Client: The target is the N-terminal phage integrase SAM-like domain-containing protein from Clostridioides difficile: MKEYENTGIMFDECEMNLAEYLDFWFNKYVILNCKYNTQESYRIHIQTHIKPALGHYKLKSLTPATLQNFINAKFRSNYSQSTLEVIRAILKKL

The starting binder is a nanobody, numbered sequentially rather than by an antibody scheme: DVQLVESGGGLVQPGGSLRLSCAASESIAGIDYLAWYRQGPGEQRELVAVILKDGTTNYADSVKGRFTISRDNAKNMVYLLMSNLRPEDTAVYYCNRGHRRPWGQGTQVTVSS

Co-folded model of the target and the binder:
Amino acid sequence: MKEYENTGIMFDECEMNLAEYLDFWFNKYVILNCKYNTQESYRIHIQTHIKPALGHYKLKSLTPATLQNFINAKFRSNYSQSTLEVIRAILKKL
Amino acid sequence: DVQLVESGGGLVQPGGSLRLSCAASESIAGIDYLAWYRQGPGEQRELVAVILKDGTTNYADSVKGRFTISRDNAKNMVYLLMSNLRPEDTAVYYCNRGHRRPWGQGTQVTVSS
């Protein structure tokens, strides 16, 4: 049961979906390394944008094209540049 | 800056209902996120519900199915309808546009027999 205490290395990325990875990453990295306001900003963007659209994808199935298409869709929905930059920052951690 | 003022809190019994209101000083139609947070005694502030500019909603697991967030752009109001309240819902509730300072005074909700 120690694998959940390791920073991502113990997870099988071929089997993990993005939603599971983001929960692990948030709890193991974001909470420890970011100020509370940044944590809550990331939480909102993960819960409302990233997980609904991309959370079901296995990590190995995510491609740069898939991620860019997702960002383009949010731009077309008239989300602010600030929102898009936070989404990009989170996705860059993948 | 948009000022957000919370109201509608009170003392209710378990299983009861309340509707919280959040009045905005300016138009909310273009605001990407409007959200309710809560902070219980000795706890960190947690996201409870969020409504996006396109009407999409998202809820914390602990309140899903019991709470409903809505917005009325014509009145510049955000609402949180809380039903089947439990003692663990006791908190100061805050309305915010994405965890941004300053926070309002909040409105106290107390669920107790």

Which site are we discussing?

Consultant: A helical stretch of the target from Tyr36 to His49, plus the Asn78 to Ser80 loop and nearby Ser77 and Thr83. The starting nanobody has no reliable pose. All structures and outcomes here are computed, so experiments might disagree. Each mutant is compared with the parent sequence, the best design up to that point.

Client: Give me a call on binder Tyr33 to Phe, Asp54 to Asn and Gly98 to Asn: keep, cut, or indifferent?

Consultant: Cut; predicted binding worsens. These touch CDR1, CDR2 and CDR3 respectively, but neither version docks convincingly, so contacts offer no explanation.

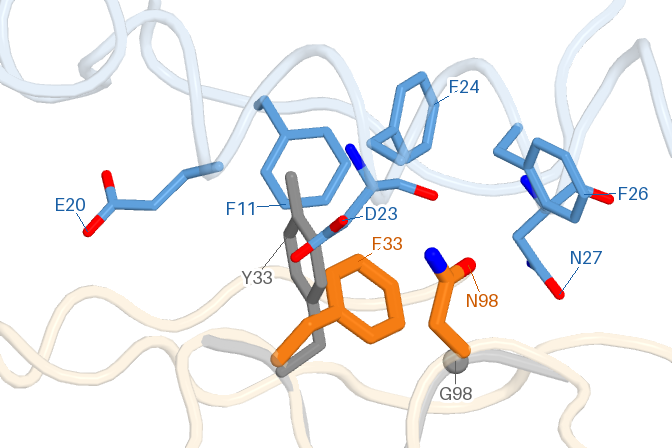
Tyr33 to Phe and Gly98 to Asn near target Phe24 and Phe26, with the old binder overlaid on the new pose, old side chains gray, new ones orange and target residues blue. Only one of the repeated predictions is pictured each time, with dashes for its possible hydrogen bonds; the description keeps to bonds found in a majority of the models.

Client: Do Leu52 to Val and Arg100 to Thr favour binding or disfavour it?

Consultant: They disfavour it, by prediction. CDR2 loses some bulk and CDR3 a charge, and the pose remains uncertain.

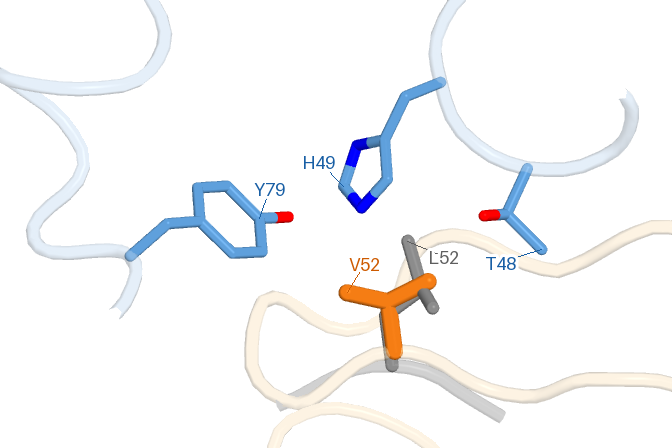
Leu52 to Val near target Thr48, His49 and Tyr79.

Client: What happens to binding with Asp32 to Trp, Asn58 to Tyr and Gly98 to Ile?

Consultant: It is predicted to weaken. Each CDR gains a larger, more hydrophobic side chain, yet no dependable interface forms.

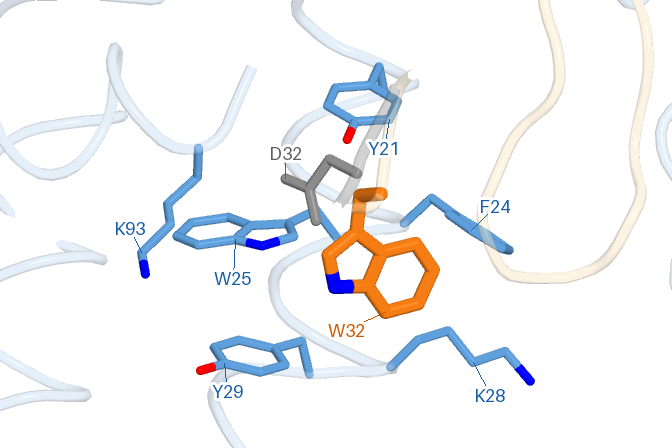
Asp32 to Trp near target Phe24 and Trp25, with the old binder overlaid on the new pose.

Client: Briefly: Tyr33 to Phe, Asn58 to Glu and Gly98 to Ala, and binding?

Consultant: They impair it in the model. With placement still unresolved, no single substitution can be blamed.

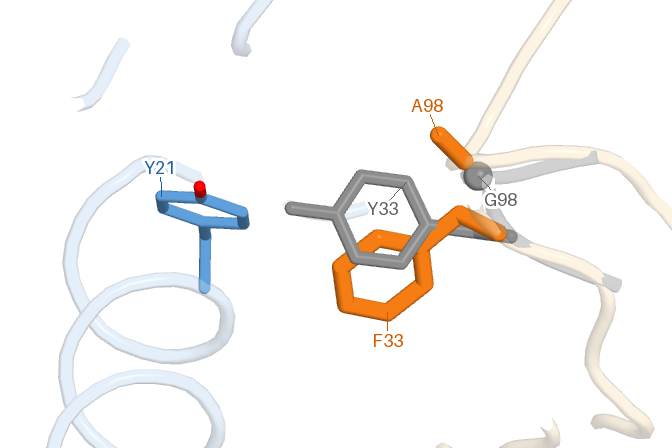
Tyr33 to Phe and Gly98 to Ala near target Tyr21, with the old binder overlaid on the new pose.

Client: Do Leu52 to Val, Asp54 to Arg and Arg101 to Ile compromise recognition of the target?

Consultant: Yes, predicted recognition suffers. Reversing a CDR2 charge and removing one from CDR3 yields no settled pose, so the starting sequence remains the parent.

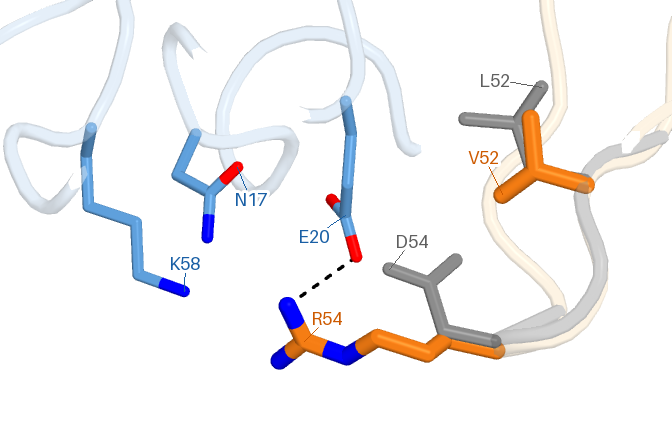
Asp54 to Arg and Leu52 to Val near target Asn17 and Glu20, with the old binder overlaid on the new pose.

Client: Your call on Leu52 to Val, Asn58 to Tyr and His99 to Tyr: keep, cut, or indifferent?

Consultant: Keep all three; predicted binding improves greatly, and a defined pose appears. In CDR2, Val52 rests against target Thr48 and Tyr79, and Tyr58 against Gln47. In CDR3, Tyr99 covers target Tyr36, Asn37 and Glu40. The first two substitutions also appear in weaker mutants, which hints that the broad ring at 99 matters, though it is never tested alone.

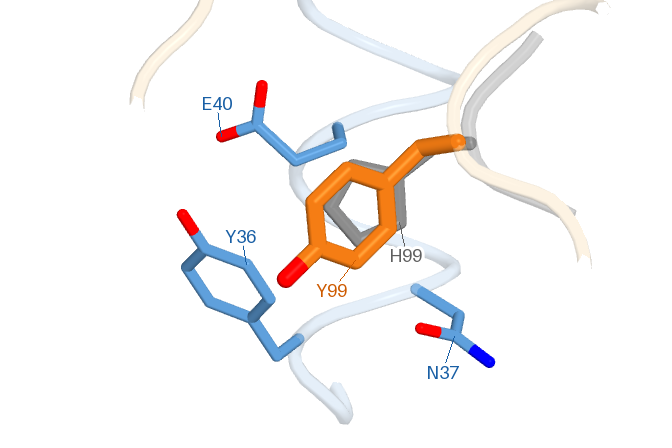
His99 to Tyr beside target Tyr36, Asn37 and Glu40.

Client: Do Gly98 to Ala and Tyr99 to Trp favour binding or disfavour it?

Consultant: The prediction favours them, and both join the parent sequence. Ala98, like the glycine, makes no lasting contact. Trp99 shifts from target Tyr36 and Asn37 to Ser41, Ile44 and His45, staying on Glu40 and adding a hydrogen bond to it. The larger indole plausibly covers this helix better. Binder Leu47 and Tyr58 also reach target Glu40 and Ile44 respectively, while binder Arg45 loses a backbone hydrogen bond with target Tyr36.

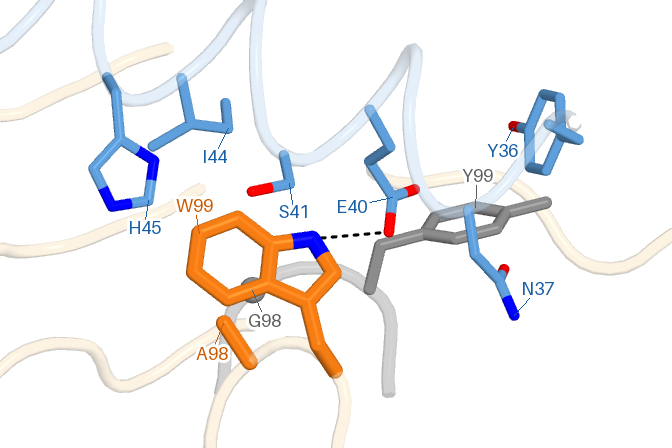
Tyr99 to Trp and Gly98 to Ala near target Glu40, Ile44 and His45.

Client: What happens if we go with Thr56 to Ser and Trp99 to Ser?

Consultant: Modelled binding gets much weaker. Thr56 in CDR2 leans on target Thr48, which serine only grazes. Ser99 gives up the indole's packing and hydrogen bond, merely brushing target Asn37, and the recent Leu47 and Tyr58 gains vanish. Both serines seem too small to fill the space.

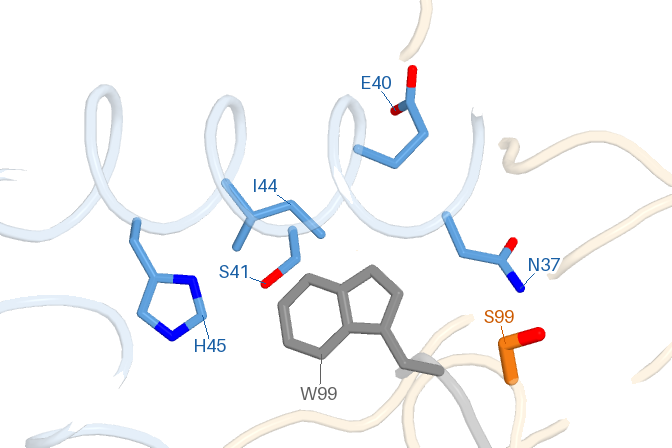
Trp99 to Ser near target Asn37, Glu40 and Ile44.

Client: Briefly: Asp32 to Arg, Tyr33 to Ile and Tyr58 to Pro?

Consultant: They severely impair predicted binding, and the pose becomes unreliable. In the parent, Asp32 hydrogen-bonds to target Ser80 and Thr83, Tyr33 to His45 and His49, and Tyr58 lies along Arg43, Ile44 and Gln47. Arginine cannot accept those bonds, isoleucine lacks the hydroxyl and proline constrains the backbone; any could contribute.

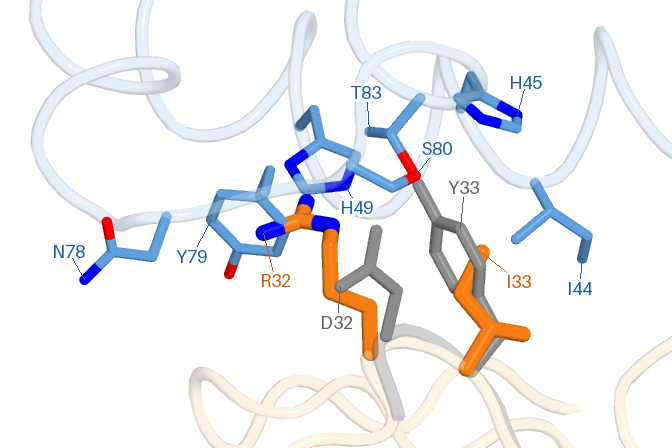
Asp32 to Arg and Tyr33 to Ile near target His45, His49 and Ser80, overlaid on the parent's pose.

Client: Do Lys53 to Leu, Asp54 to Phe and Thr56 to Ser compromise recognition?

Consultant: Yes, heavily in the model, with no trustworthy pose left. In the parent's CDR2, Lys53 hydrogen-bonds to the backbone of target Asn78, and Asp54 to Tyr79. Hydrophobic side chains can make neither bond, which probably compounds the trimming of Thr56.

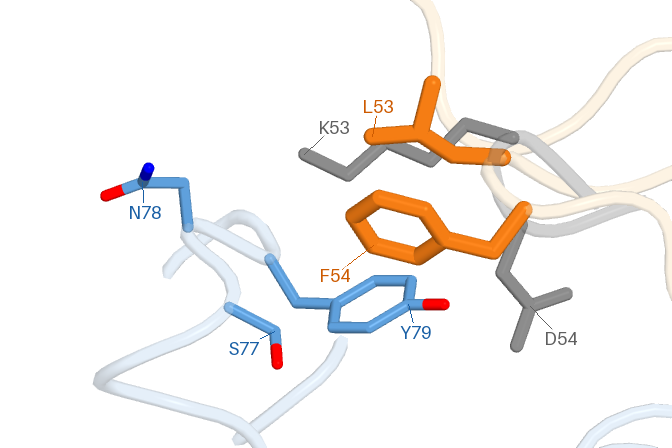
Lys53 to Leu and Asp54 to Phe near target Asn78 and Tyr79, overlaid on the parent's pose.

Client: Keep, cut, or indifferent on Asp32 to Glu and Val52 to Thr?

Consultant: Keep both; computed binding improves. Glu32 preserves the hydrogen bonds to target Ser80 and Thr83, and its longer chain adds packing on Ser80. Thr52, shaped like valine, stays on target Thr48 but leaves Tyr79, which binder Asp54 now packs against. Trp99 loses its hydrogen bond, and Leu47 and Tyr58 leave target Glu40 and Ile44, so the contacts only partly explain the gain.

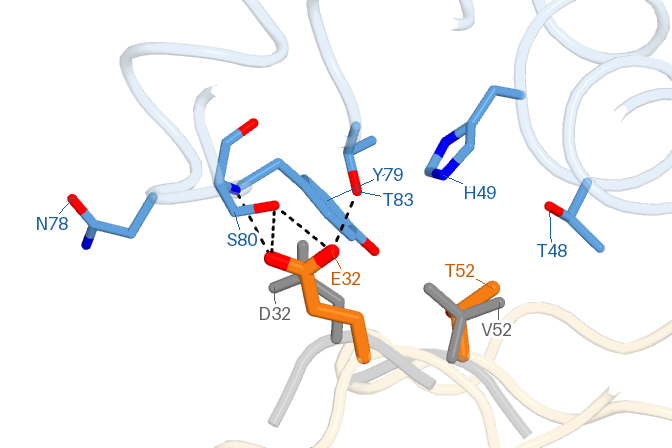
Asp32 to Glu and Val52 to Thr near target Thr48, Ser80 and Thr83.

Client: Do Glu32 to Arg and Asp54 to Ser favour binding or disfavour it?

Consultant: They strongly disfavour it in the prediction, and the docking becomes uncertain. Both carboxylates facing the target loop are gone. The backbone NH and hydroxyls around target Ser80 likely suit an acceptor better than arginine, and serine may fall short of Tyr79.

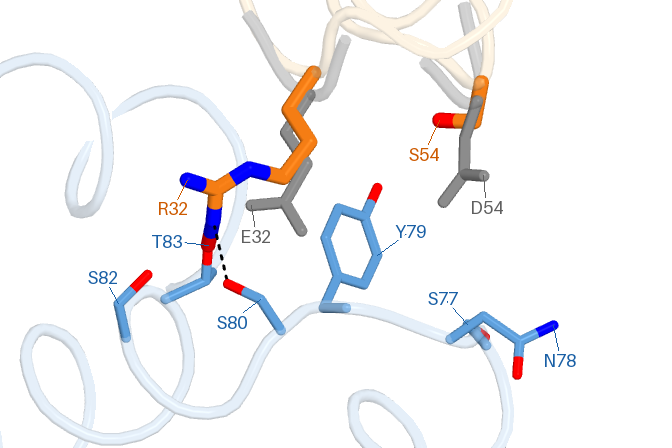
Glu32 to Arg and Asp54 to Ser near target Tyr79, Ser80 and Thr83.

Client: What happens to binding with Lys53 to Gln and Thr56 to Ser?

Consultant: It is expected to weaken. Lys53 bonds to the backbone of target Ser77 and Asn78; glutamine keeps the Ser77 bond and the packing on Tyr79, but misses Asn78. Ser56 slips off target Thr48, although binder Val50 now touches it. Lysine's reach and threonine's methyl may both help.

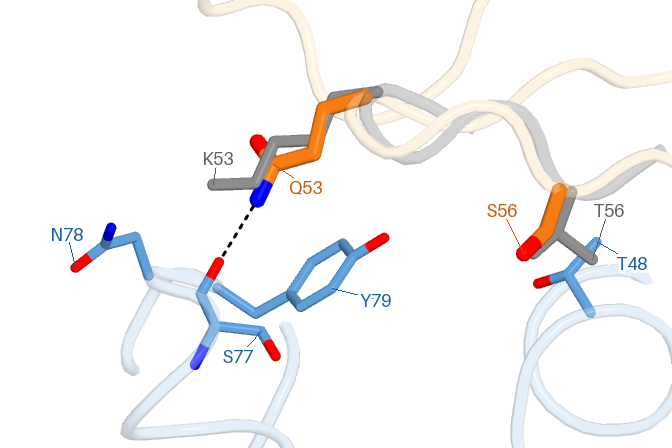
Lys53 to Gln and Thr56 to Ser near target Thr48, Ser77 and Asn78.

Client: Briefly: Tyr33 to Arg, Val50 to Ala and Thr52 to Glu?

Consultant: They sharply impair modelled binding, leaving no credible pose. Tyr33 and CDR2's Val50 normally pack against target Ile44, and Thr52 against Thr48. Shrinking the valine and placing two charges on this largely uncharged patch probably spoils the fit.

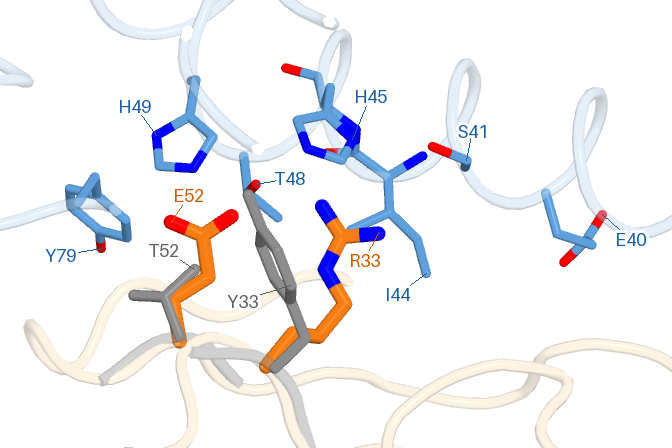
Tyr33 to Arg and Thr52 to Glu near target Ile44, Thr48 and His49, overlaid on the parent's pose.

Client: Do Thr52 to Asp and Tyr58 to Phe compromise recognition?

Consultant: Yes, predicted recognition falls steeply and the pose is in doubt. Phenylalanine retains the ring that meets target Gln47, so I suspect the cost of burying a carboxylate against Thr48. The lost hydroxyl could also matter.

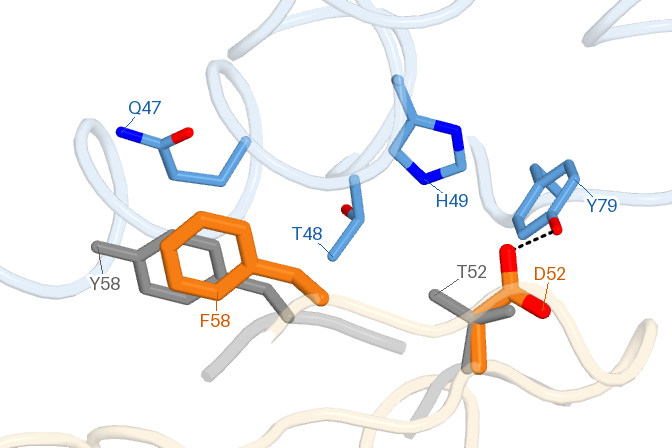
Tyr58 to Phe and Thr52 to Asp near target Gln47 and Thr48.

Client: Give me a call on Glu32 to Arg, Val50 to Tyr and Thr56 to Arg.

Consultant: Cut; predicted binding is far worse, with no firm placement. Arg32 again removes the acceptor for target Ser80 and Thr83, while the bulkier residues at 50 and 56 may crowd target Ile44 and Thr48.

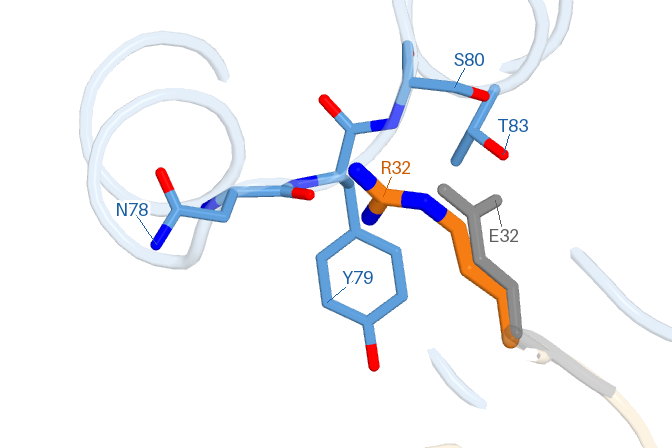
Glu32 to Arg near target Ser80 and Thr83, overlaid on the parent's pose.

Client: Do Tyr33 to Glu and Asp54 to Glu favour binding or disfavour it?

Consultant: They greatly disfavour it in the model. Glu54 keeps its hold on target Tyr79 and adds a Lys74 salt bridge and a Ser77 hydrogen bond. Glu33 still reaches target Ile44 and His49, but loses His45 and the packing on His49. The missing ring seems to outweigh the new polar contacts.

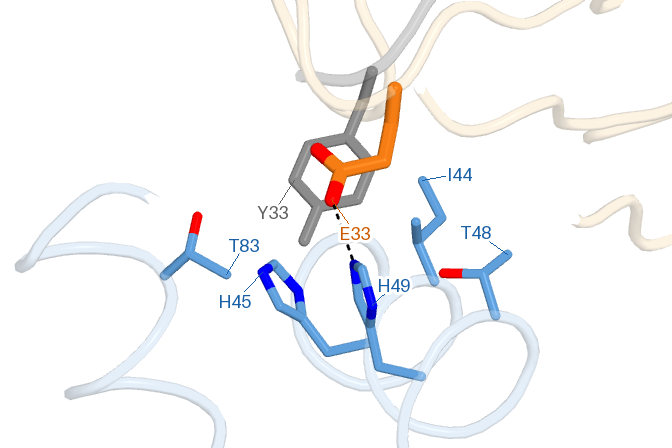
Tyr33 to Glu near target Ile44, His45 and His49.

Client: What happens if we go with Tyr33 to Leu and Lys53 to Gln?

Consultant: Computed binding gets much weaker, and the pose is no longer dependable. An earlier mutant with Gln53 still docks, which points toward Leu33: it has neither a flat ring nor a hydroxyl to offer target His45 and His49.

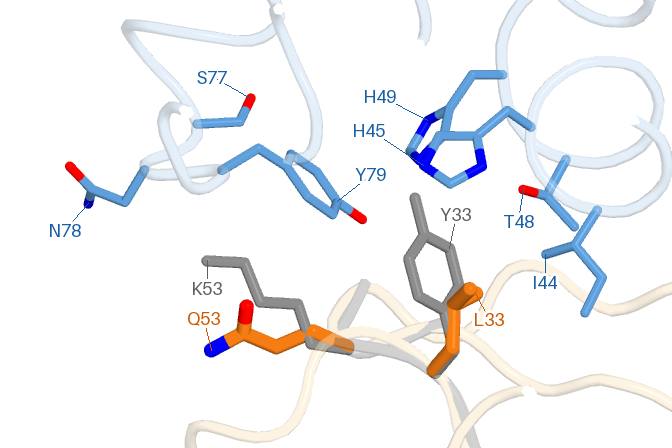
Tyr33 to Leu and Lys53 to Gln near target His45, His49 and Asn78, overlaid on the parent's pose.

Client: Which design is best overall?

Consultant: The one carrying Glu32, Thr52, Tyr58, Ala98 and Trp99, with a confident modelled interface and far better predicted binding than the start: DVQLVESGGGLVQPGGSLRLSCAASESIAGIEYLAWYRQGPGEQRELVAVITKDGTTYYADSVKGRFTISRDNAKNMVYLLMSNLRPEDTAVYYCNRAWRRPWGQGTQVTVSS

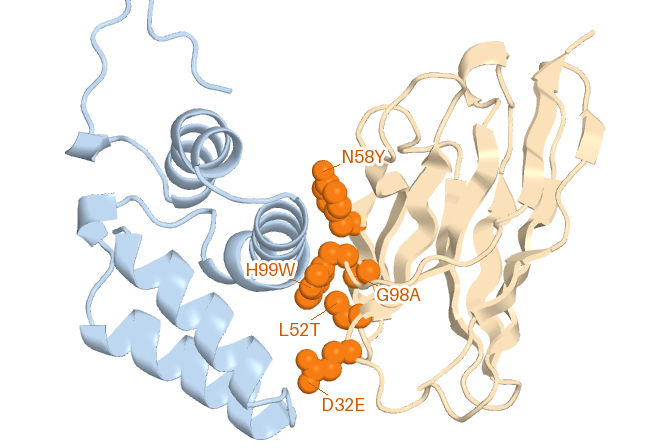
The whole final complex, with the target pale blue, the binder pale orange and side chains that differ from the start as orange spheres.

Client: So what does this target want from a binder?

Consultant: Along the target helix, the predictions favour aromatics: Trp99 spanning Asn37 to His45, Tyr33 packing on Ile44 and hydrogen-bonding to both histidines, and Tyr58 on Gln47. Between them, they favour compact, branched residues, with Val50 on target Ile44 and Thr52 and Thr56 on Thr48. Framework Tyr37 adds a hydrogen bond to target Glu40.

At the target loop, they favour polar partners: an acid at binder 32 for Ser80 and Thr83, Lys53 for the Ser77 and Asn78 backbone, and Asp54 for Tyr79.

They argue against arginine at 32, losing the ring at 33 or 99, acids at 52, hydrophobic residues at 53 and 54, and serine at 56. Every mutant combines substitutions, so each of these preferences is an inference.